The target was PTS sugar transporter subunit IIA from Bacillaceae.

Target sequence: MMTALILAGHDQFPEGLKHTGEFISGSEAGVEICPLHSEESTDTYKEKLLSTINQMDEDAPVIVLCDLIGGTPFKAALEIARSTKKQVRIIAGINLPGLLTGIMLKDSLSVDELVKEIIKETQDSVKAF

Starting minibinder sequence: MRAEINVLMRVVKEAPIKESRRRLRKRARKAIRRARRLRREGRRLGKEKEYKKIIAMDLVKAIRRAMRVSERDARRLLRER

The predicted pose of the binder on its target:
Amino acid sequence: MMTALILAGHDQFPEGLKHTGEFISGSEAGVEICPLHSEESTDTYKEKLLSTINQMDEDAPVIVLCDLIGGTPFKAALEIARSTKKQVRIIAGINLPGLLTGIMLKDSLSVDELVKEIIKETQDSVKAF
Amino acid sequence: MRAEINVLMRVVKEAPIKESRRRLRKRARKAIRRARRLRREGRRLGKEKEYKKIIAMDLVKAIRRAMRVSERDARRLLRER
């Protein structure tokens, strides 16, 4: 069971996070991006995200990894998740350690286990000194 | 397995204290050797998928342990400043 990962966020956030995640993990492919550009309407972005989700393996669960809860990428993902028969999960507030966890474990864990592990690492990685 | 090893070695390489990096490197080599043994065992037993999960989780645990060492070291360096 292989879960698909899509980074859905503002401007260069998805590309930057994917690039850095691949740099550190040595992994290519396996994370798709769906960036929101400033000129895009909400409806145009939602169509783009739906297209990206539909390009994934028909049977693969999808996790949409968003930068901001409540932002346009998040809202689009929520609307799609409610309307599709495909299994779509949403994580908002993703960071680099959370993405790396996703990359490392997407081939090994069920989607429910993977969501829990990504959230755990995303939250646990934030520390003050 | 390749992604996990790369992440583990990055964390080890970037640890802030030299003595810790040496210790972490030794632990990382041990964890990698164990992961490779488990992979061979899984292939031998025809349980590659089950062992793939065990290996991935073991290496993620190794990464987390290494990061905790770096966290403790950072706090120590700030106290000594």

All structures and binding outcomes here were predicted in silico rather than measured.

The first mutant changed the binder's valine 7 to alanine and leucine 78 to valine, and it was predicted to be a far inferior binder to its parent, the starting design. Val7, on helix 1, had rested against the target's Ser25 and Met104, and Leu78, on helix 3, against the target's Phe129. The mutant could not be placed reliably on the target. Lost hydrophobic packing was a likely cause, although the two mutations could not be judged separately.

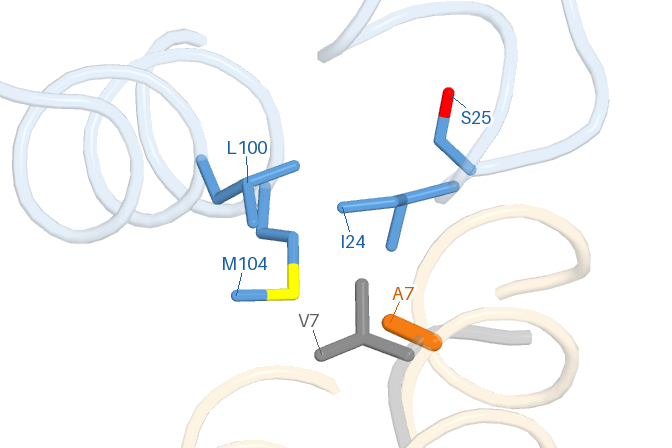
Binder valine 7 to alanine, with the old side chain in gray, the new one in orange, and the target's Ile24, Ser25, Leu100 and Met104 in blue. These views use one predicted model apiece and draw its polar contacts as dashes; the text goes by what most predictions agree on, which may be fewer bonds.

After mutation of glutamate 4 to glutamine, the binder was expected to hold the target about as tightly as the parent, which was kept. Both side chains lay against the target's Met104, and the amide added a hydrogen bond to that residue's backbone. Such a bond may gain little when it merely replaces one to water.

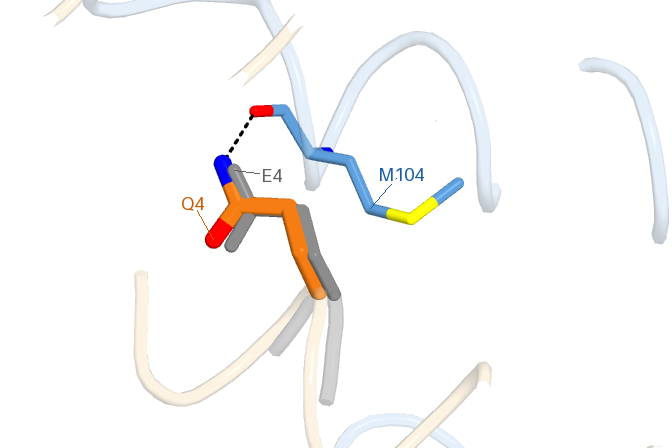
Binder glutamate 4 to glutamine, beside the target's Met104.

Methionine 57 to tyrosine came together with arginine 75 to isoleucine, and predicted affinity worsened sharply. On helix 3, Met57 had nestled against the target's Leu105 and Leu109, while Arg75 had lain on the target's Phe129 and hydrogen-bonded to the backbone of its Ala128. No dependable pose emerged. A rigid ring may have fitted less well than flexible methionine, and an isoleucine side chain cannot donate a hydrogen bond, so either mutation could have been responsible.

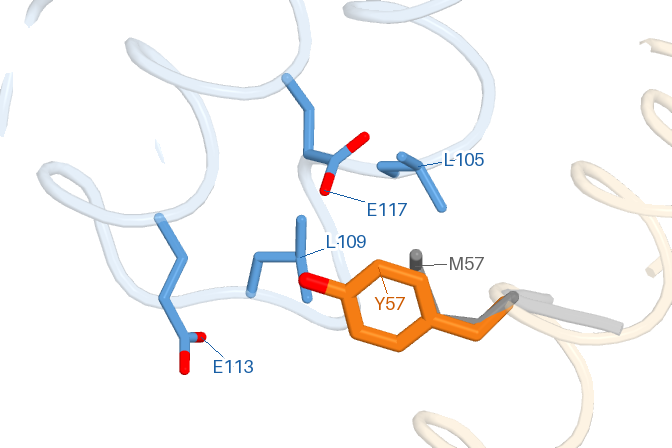
Binder methionine 57 to tyrosine, with the target's Leu105, Leu109, Glu113 and Glu117.

In silico, the affinity of the arginine 10 to alanine mutant fell far below the parent's. Arg10 had reached from helix 1 to the target's Phe23 and Ile24, and without it the binding mode became uncertain. Arginine's long aliphatic stem can cover hydrophobic surface, which a methyl group presumably could not reach.

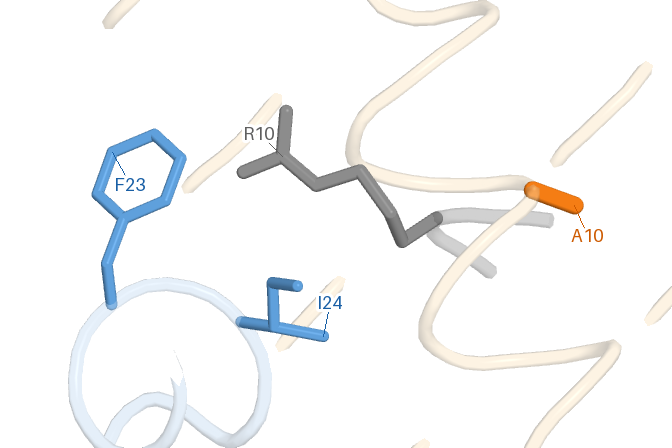
Binder arginine 10 to alanine, with the target's Phe23 and Ile24.

Modelling glutamate 48 to proline with methionine 67 to glutamine suggested poorer binding. Both sat on helix 3, where position 48 made no persistent target contact and position 67 only grazed the target's Glu121, before and after. The binder's Arg10 even gained hydrogen bonds to the target backbone at Phe23 and Ile24. The contacts thus did not explain the loss; proline may have disturbed the helix, but it was not tested alone.

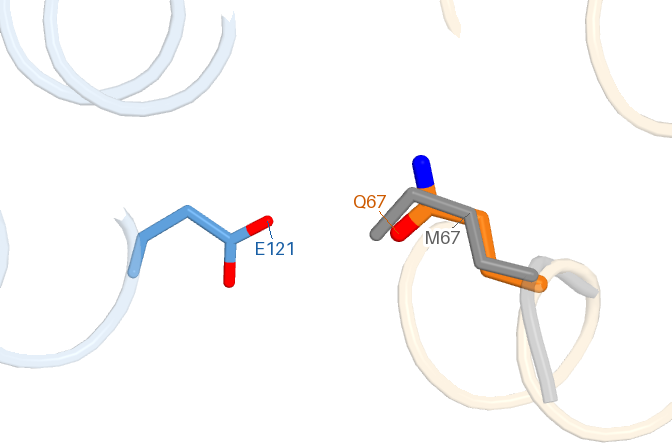
Binder methionine 67 to glutamine, near the target's Glu121.

Compared with the parent, the binder carrying arginine 64 to asparagine showed a large loss of predicted affinity. Arg64, on helix 3, had formed a salt bridge with the target's Glu121, and the mutant had no well-defined position on the target. Asparagine, short and neutral, probably lacked both the reach and the charge to stand in.

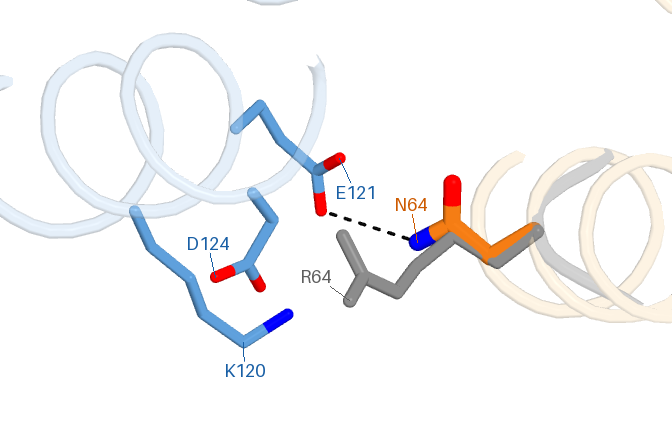
Binder arginine 64 to asparagine, with the target's Lys120, Glu121 and Asp124.

With arginine 64 to isoleucine installed, the design was predicted to be an inferior binder to the parent. Ile64 leaned on the target's Glu121, and the binder's Val7 picked up a contact with the target's Ile24, but the salt bridge was gone. The penalty was milder than with asparagine, suggesting that packing made up for part of the lost charge pair.

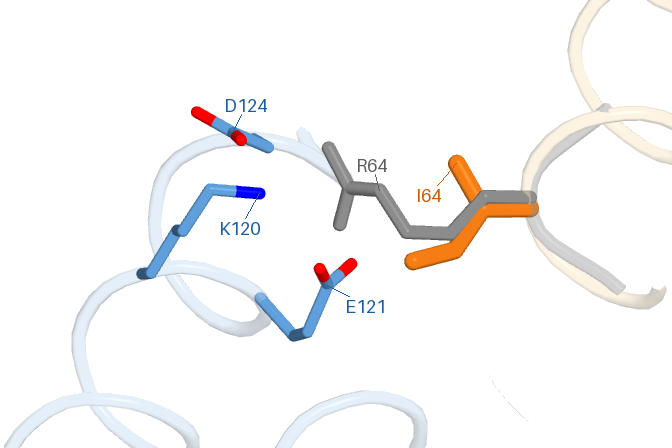
Binder arginine 64 to isoleucine, with the target's Lys120, Glu121 and Asp124.

After mutation of valine 60 to isoleucine, the modelled binder held the target more loosely than the parent did. This helix 3 position stayed against the target's Met104 and Leu105, but the binder's Met57, a turn away, lost touch with the target's Leu109. The site seemed already full, so that even an extra methylene unsettled the neighbouring packing.

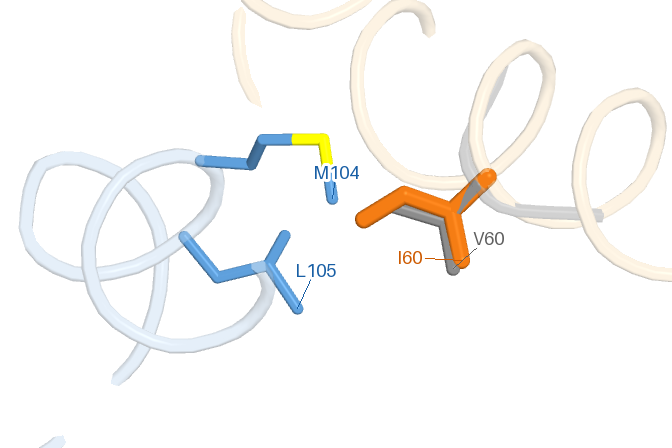
Binder valine 60 to isoleucine, with the target's Met104 and Leu105.

Next came glutamate 4 to tyrosine, and computed affinity worsened. Like glutamine, tyrosine kept the contact with the target's Met104 and hydrogen-bonded to its backbone. This time, however, the binder's Val60 lost its own contact with that methionine. The bulky ring may have made its interactions at the expense of more useful hydrophobic packing.

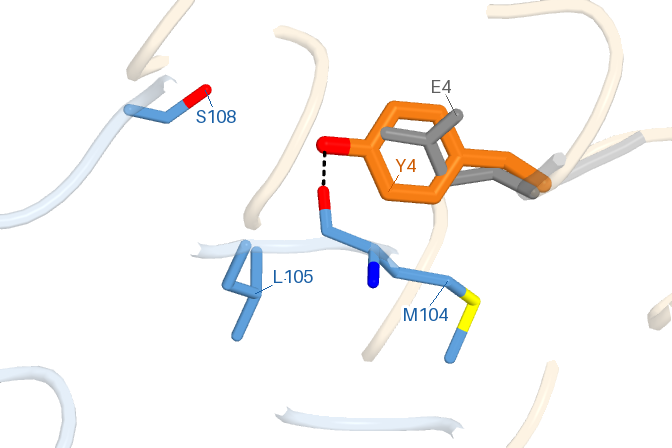
Binder glutamate 4 to tyrosine, with the target's Met104, Leu105 and Ser108.

In silico, the mutant combining alanine 3 to glutamate with arginine 64 to isoleucine declined steeply in affinity relative to the parent. Ala3, on helix 1, had only brushed the target's Ser25 and Met104, Arg64 had paired with the target's Glu121, and the new complex could not be modelled with confidence. Since Ile64 alone had cost less, Glu3 probably added to the damage, perhaps by forcing a longer, charged group against a largely nonpolar surface.

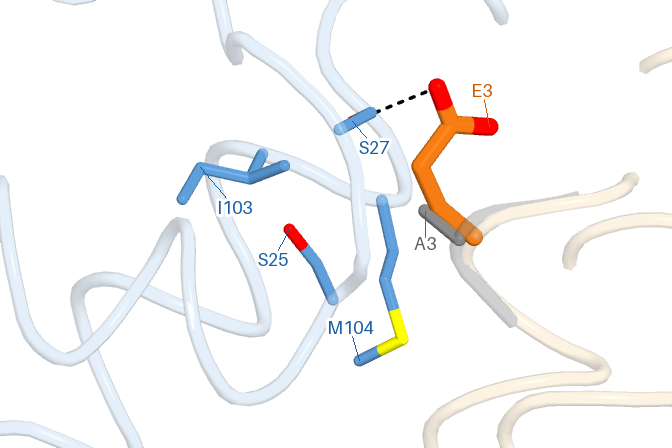
Binder alanine 3 to glutamate, with the target's Ser25, Ser27, Ile103 and Met104.

Calculations on arginine 64 to tyrosine with arginine 75 to valine pointed to poorer binding. The mutations removed the side chains that had bridged to the target's Glu121 and engaged its Ala128 and Phe129. The resulting pose was too uncertain to show what the replacements did, and the loss could not be apportioned between them.

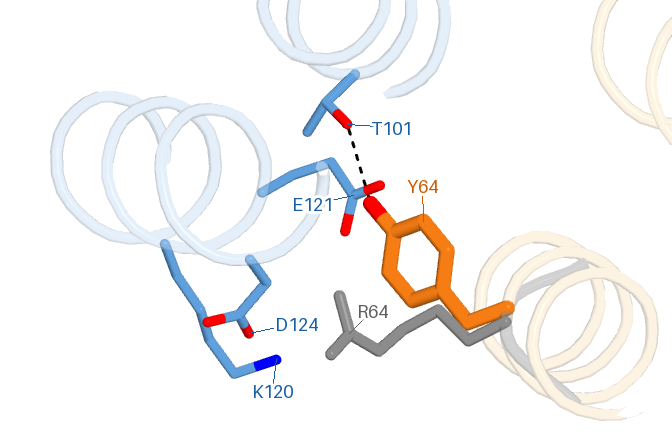
Binder arginine 64 to tyrosine, with the target's Thr101, Lys120, Glu121 and Asp124.

Against the parent, still the starting design, the binder carrying methionine 67 to glutamate showed a gain in predicted affinity and became the new parent. Met67 had scarcely met the target's Glu121, whereas Glu67 put a negative charge close to it. Like charges should repel, so this contact did not account for the gain. Glu67 lay a helical turn from the binder's Arg64 and might have helped to orient it, but that remained conjecture.

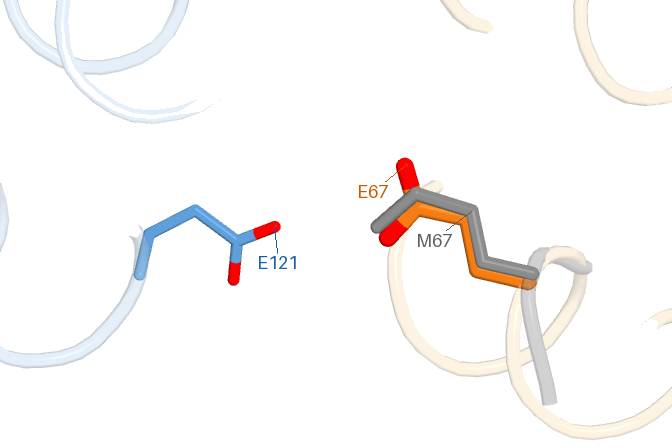
Binder methionine 67 to glutamate, near the target's Glu121.

With leucine 78 to serine added, the design was predicted to be a superior binder, and it was carried forward as the parent. Leu78 had sat against the target's Phe129, which Ser78 hardly reached, so the gain did not come from any evident new contact. The leucine appeared dispensable, and a small polar residue may have suited this end of the helix better. In hindsight, that made the loss of Val7 the likelier culprit in the first mutant.

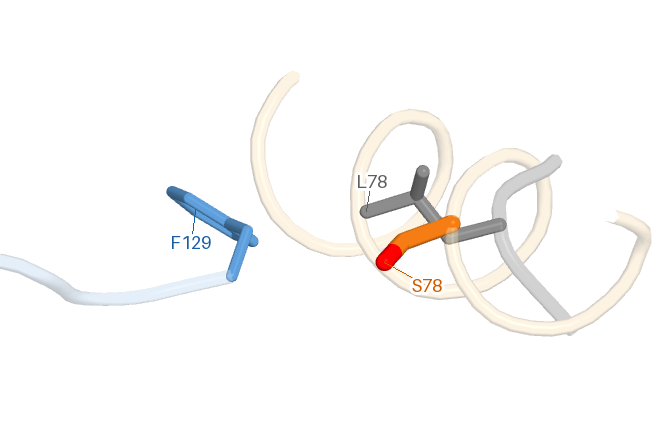
Binder leucine 78 to serine, beside the target's Phe129.

After mutation of glutamate 4 to valine, the binder's predicted grip was about as tight as the parent's, and the mutation was not retained. Valine contacted the target's Met104 just as glutamate had. Charge therefore seemed to matter little at this position, where side chains of modest size were tolerated.

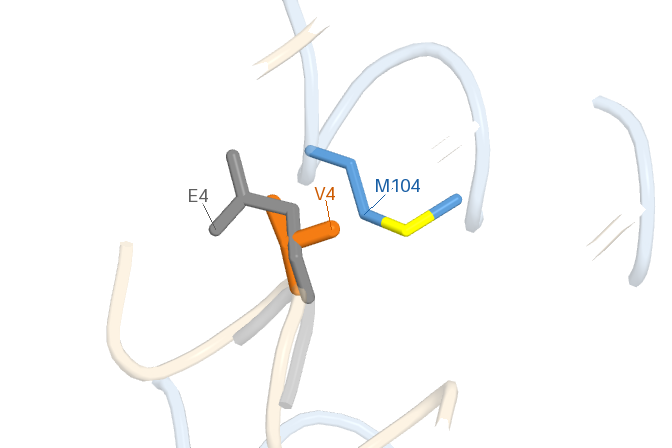
Binder glutamate 4 to valine, beside the target's Met104.

Glutamate 71 to leucine followed; computed affinity was maintained, and the parent stayed. On helix 3, Leu71 preserved the packing against the target's Lys127 and Phe129 but gave up the salt bridge to that lysine. The binder's Arg75 also lost its hydrogen bond to the backbone of the target's Ala128. Either these polar interactions contributed little, or the more hydrophobic contact compensated for them.

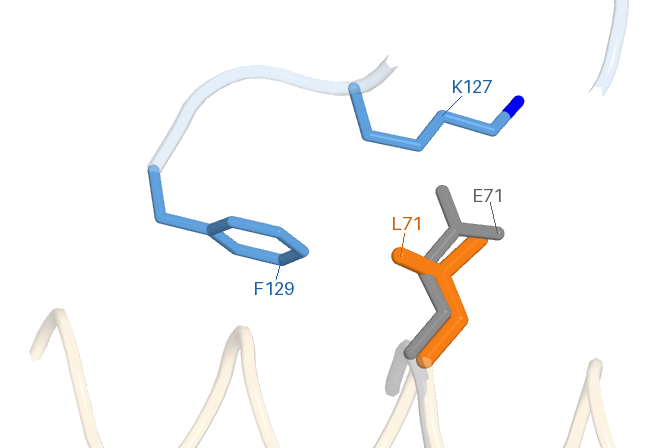
Binder glutamate 71 to leucine, with the target's Lys127 and Phe129.

In silico, the mutant pairing alanine 3 to proline with glutamate 4 to glutamine improved on the parent's affinity, and both mutations were kept. Pro3 lightly touched the target's Ile103 as well as its Ser25 and Met104, and Gln4 again added a hydrogen bond to the Met104 backbone. Glutamine alone had been neutral in the starting design, which hinted at the proline or the combination, although proline was never tested by itself. Proline is often comfortable in a helix's first turn and may have steadied the start of helix 1.

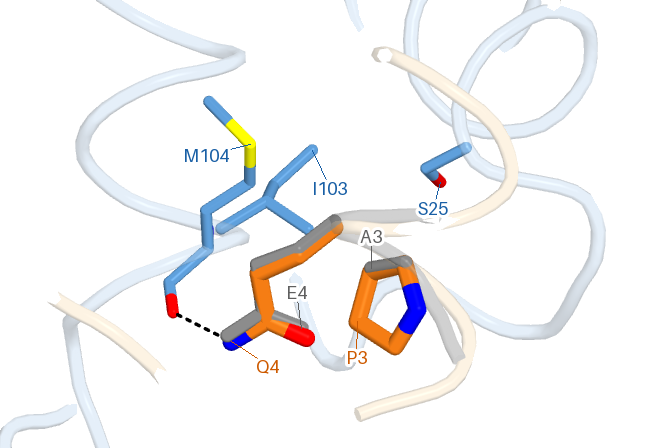
Binder alanine 3 to proline and glutamate 4 to glutamine, with the target's Ser25, Ile103 and Met104.

Modelling alanine 56 to valine on this new parent suggested weaker binding. Either residue made only glancing contact from helix 3 with the target's Met104, Leu105 and Ser108. Nearby, however, the binder's Lys52 lost its salt bridge to the target's Asp107, and its Lys53 lost both the packing against the target's Leu109 and the salt bridge to the target's Glu113. The branched side chain may have nudged this stretch of helix out of position.

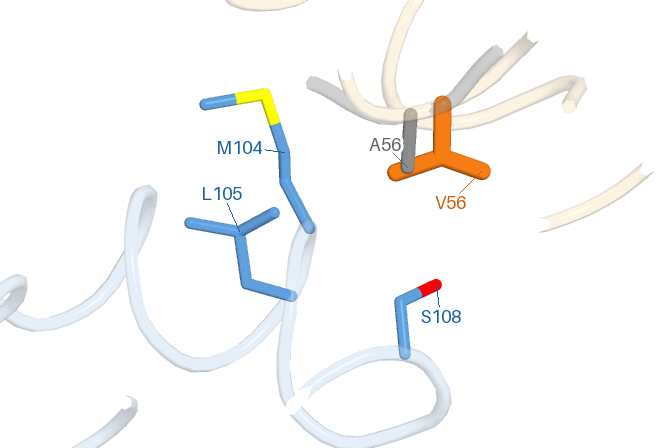
Binder alanine 56 to valine, with the target's Met104, Leu105 and Ser108.

Relative to the parent, the binder carrying proline 3 to tryptophan showed a severe loss of predicted affinity. Where proline had skimmed the surface, the indole pressed against the target's Gly21, Ser25, Ala29, Leu100, Ile103 and Met104, and Trp3 hydrogen-bonded to the target's Ser27 and Glu28 backbone. Meanwhile the binder's Arg10 traded its packing against the target's Phe23 for a hydrogen bond to that residue's backbone. The added contacts did not explain the loss, though accommodating so large a ring may have strained the fit of helix 1.

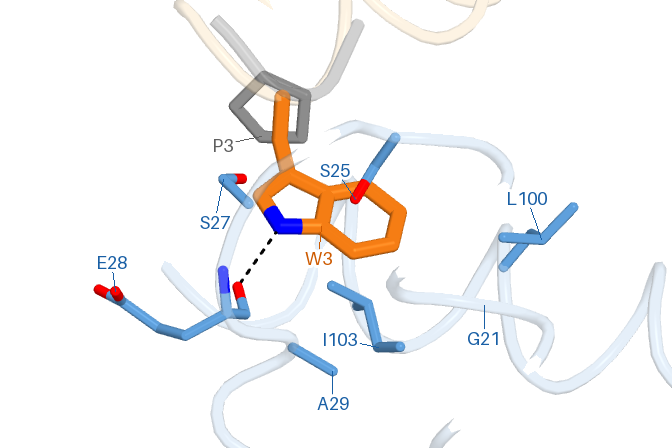
Binder proline 3 to tryptophan, with the target's Gly21, Ser25, Ser27, Glu28, Ala29, Leu100 and Ile103.

The best design overall carried alanine 3 to proline, glutamate 4 to glutamine, methionine 67 to glutamate and leucine 78 to serine. It was predicted to bind far better than the starting design, with a confidently modelled interface.

Final sequence: MRPQINVLMRVVKEAPIKESRRRLRKRARKAIRRARRLRREGRRLGKEKEYKKIIAMDLVKAIRRAERVSERDARRLSRER

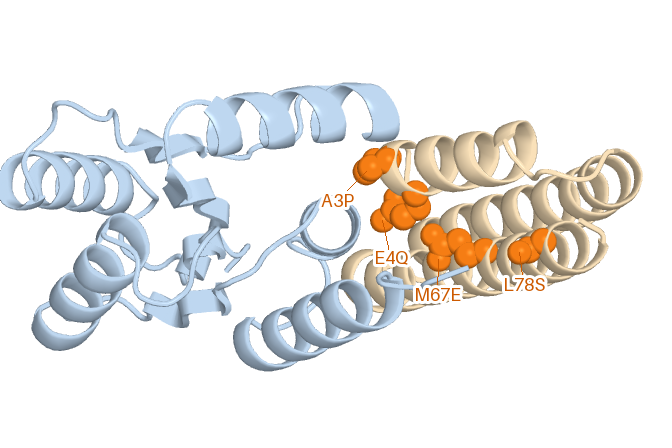
The whole final complex, with the target in pale blue, the binder in pale orange, and the side chains that differ from the start as orange spheres.

Taken together, the predictions favored a binder that fitted closely around the target's hydrophobic Met104, Leu105 and Leu109, using Val7, Met57, Val60 and Ile63. They favored a long side chain at binder position 10, where arginine lay against the target's Phe23, and a long, positive one at position 64, where arginine paired with the target's Glu121 and, in the final design, hydrogen-bonded to its Thr101. Around these, the binder's Asn6 bonded to the target's Ser25 backbone, and its Lys52 and Lys53 paired with the target's Asp107 and Glu113, though none of the three was mutated directly. The binder's Glu71, Ala74 and Arg75 covered the target's Phe129, with leucine serving about equally well at 71.

At the binder's margins, the predictions preferred compact proline at 3 alongside glutamine at 4, glutamate at 67, and small, polar serine at 78. They argued against large aromatics at 3 or 4, probably against glutamate at 3, against extra bulk at 56 or 60, and against giving up Arg10 or Arg64. Above all, they favored preserving the close fit of the two helices over adding contacts that disturbed it.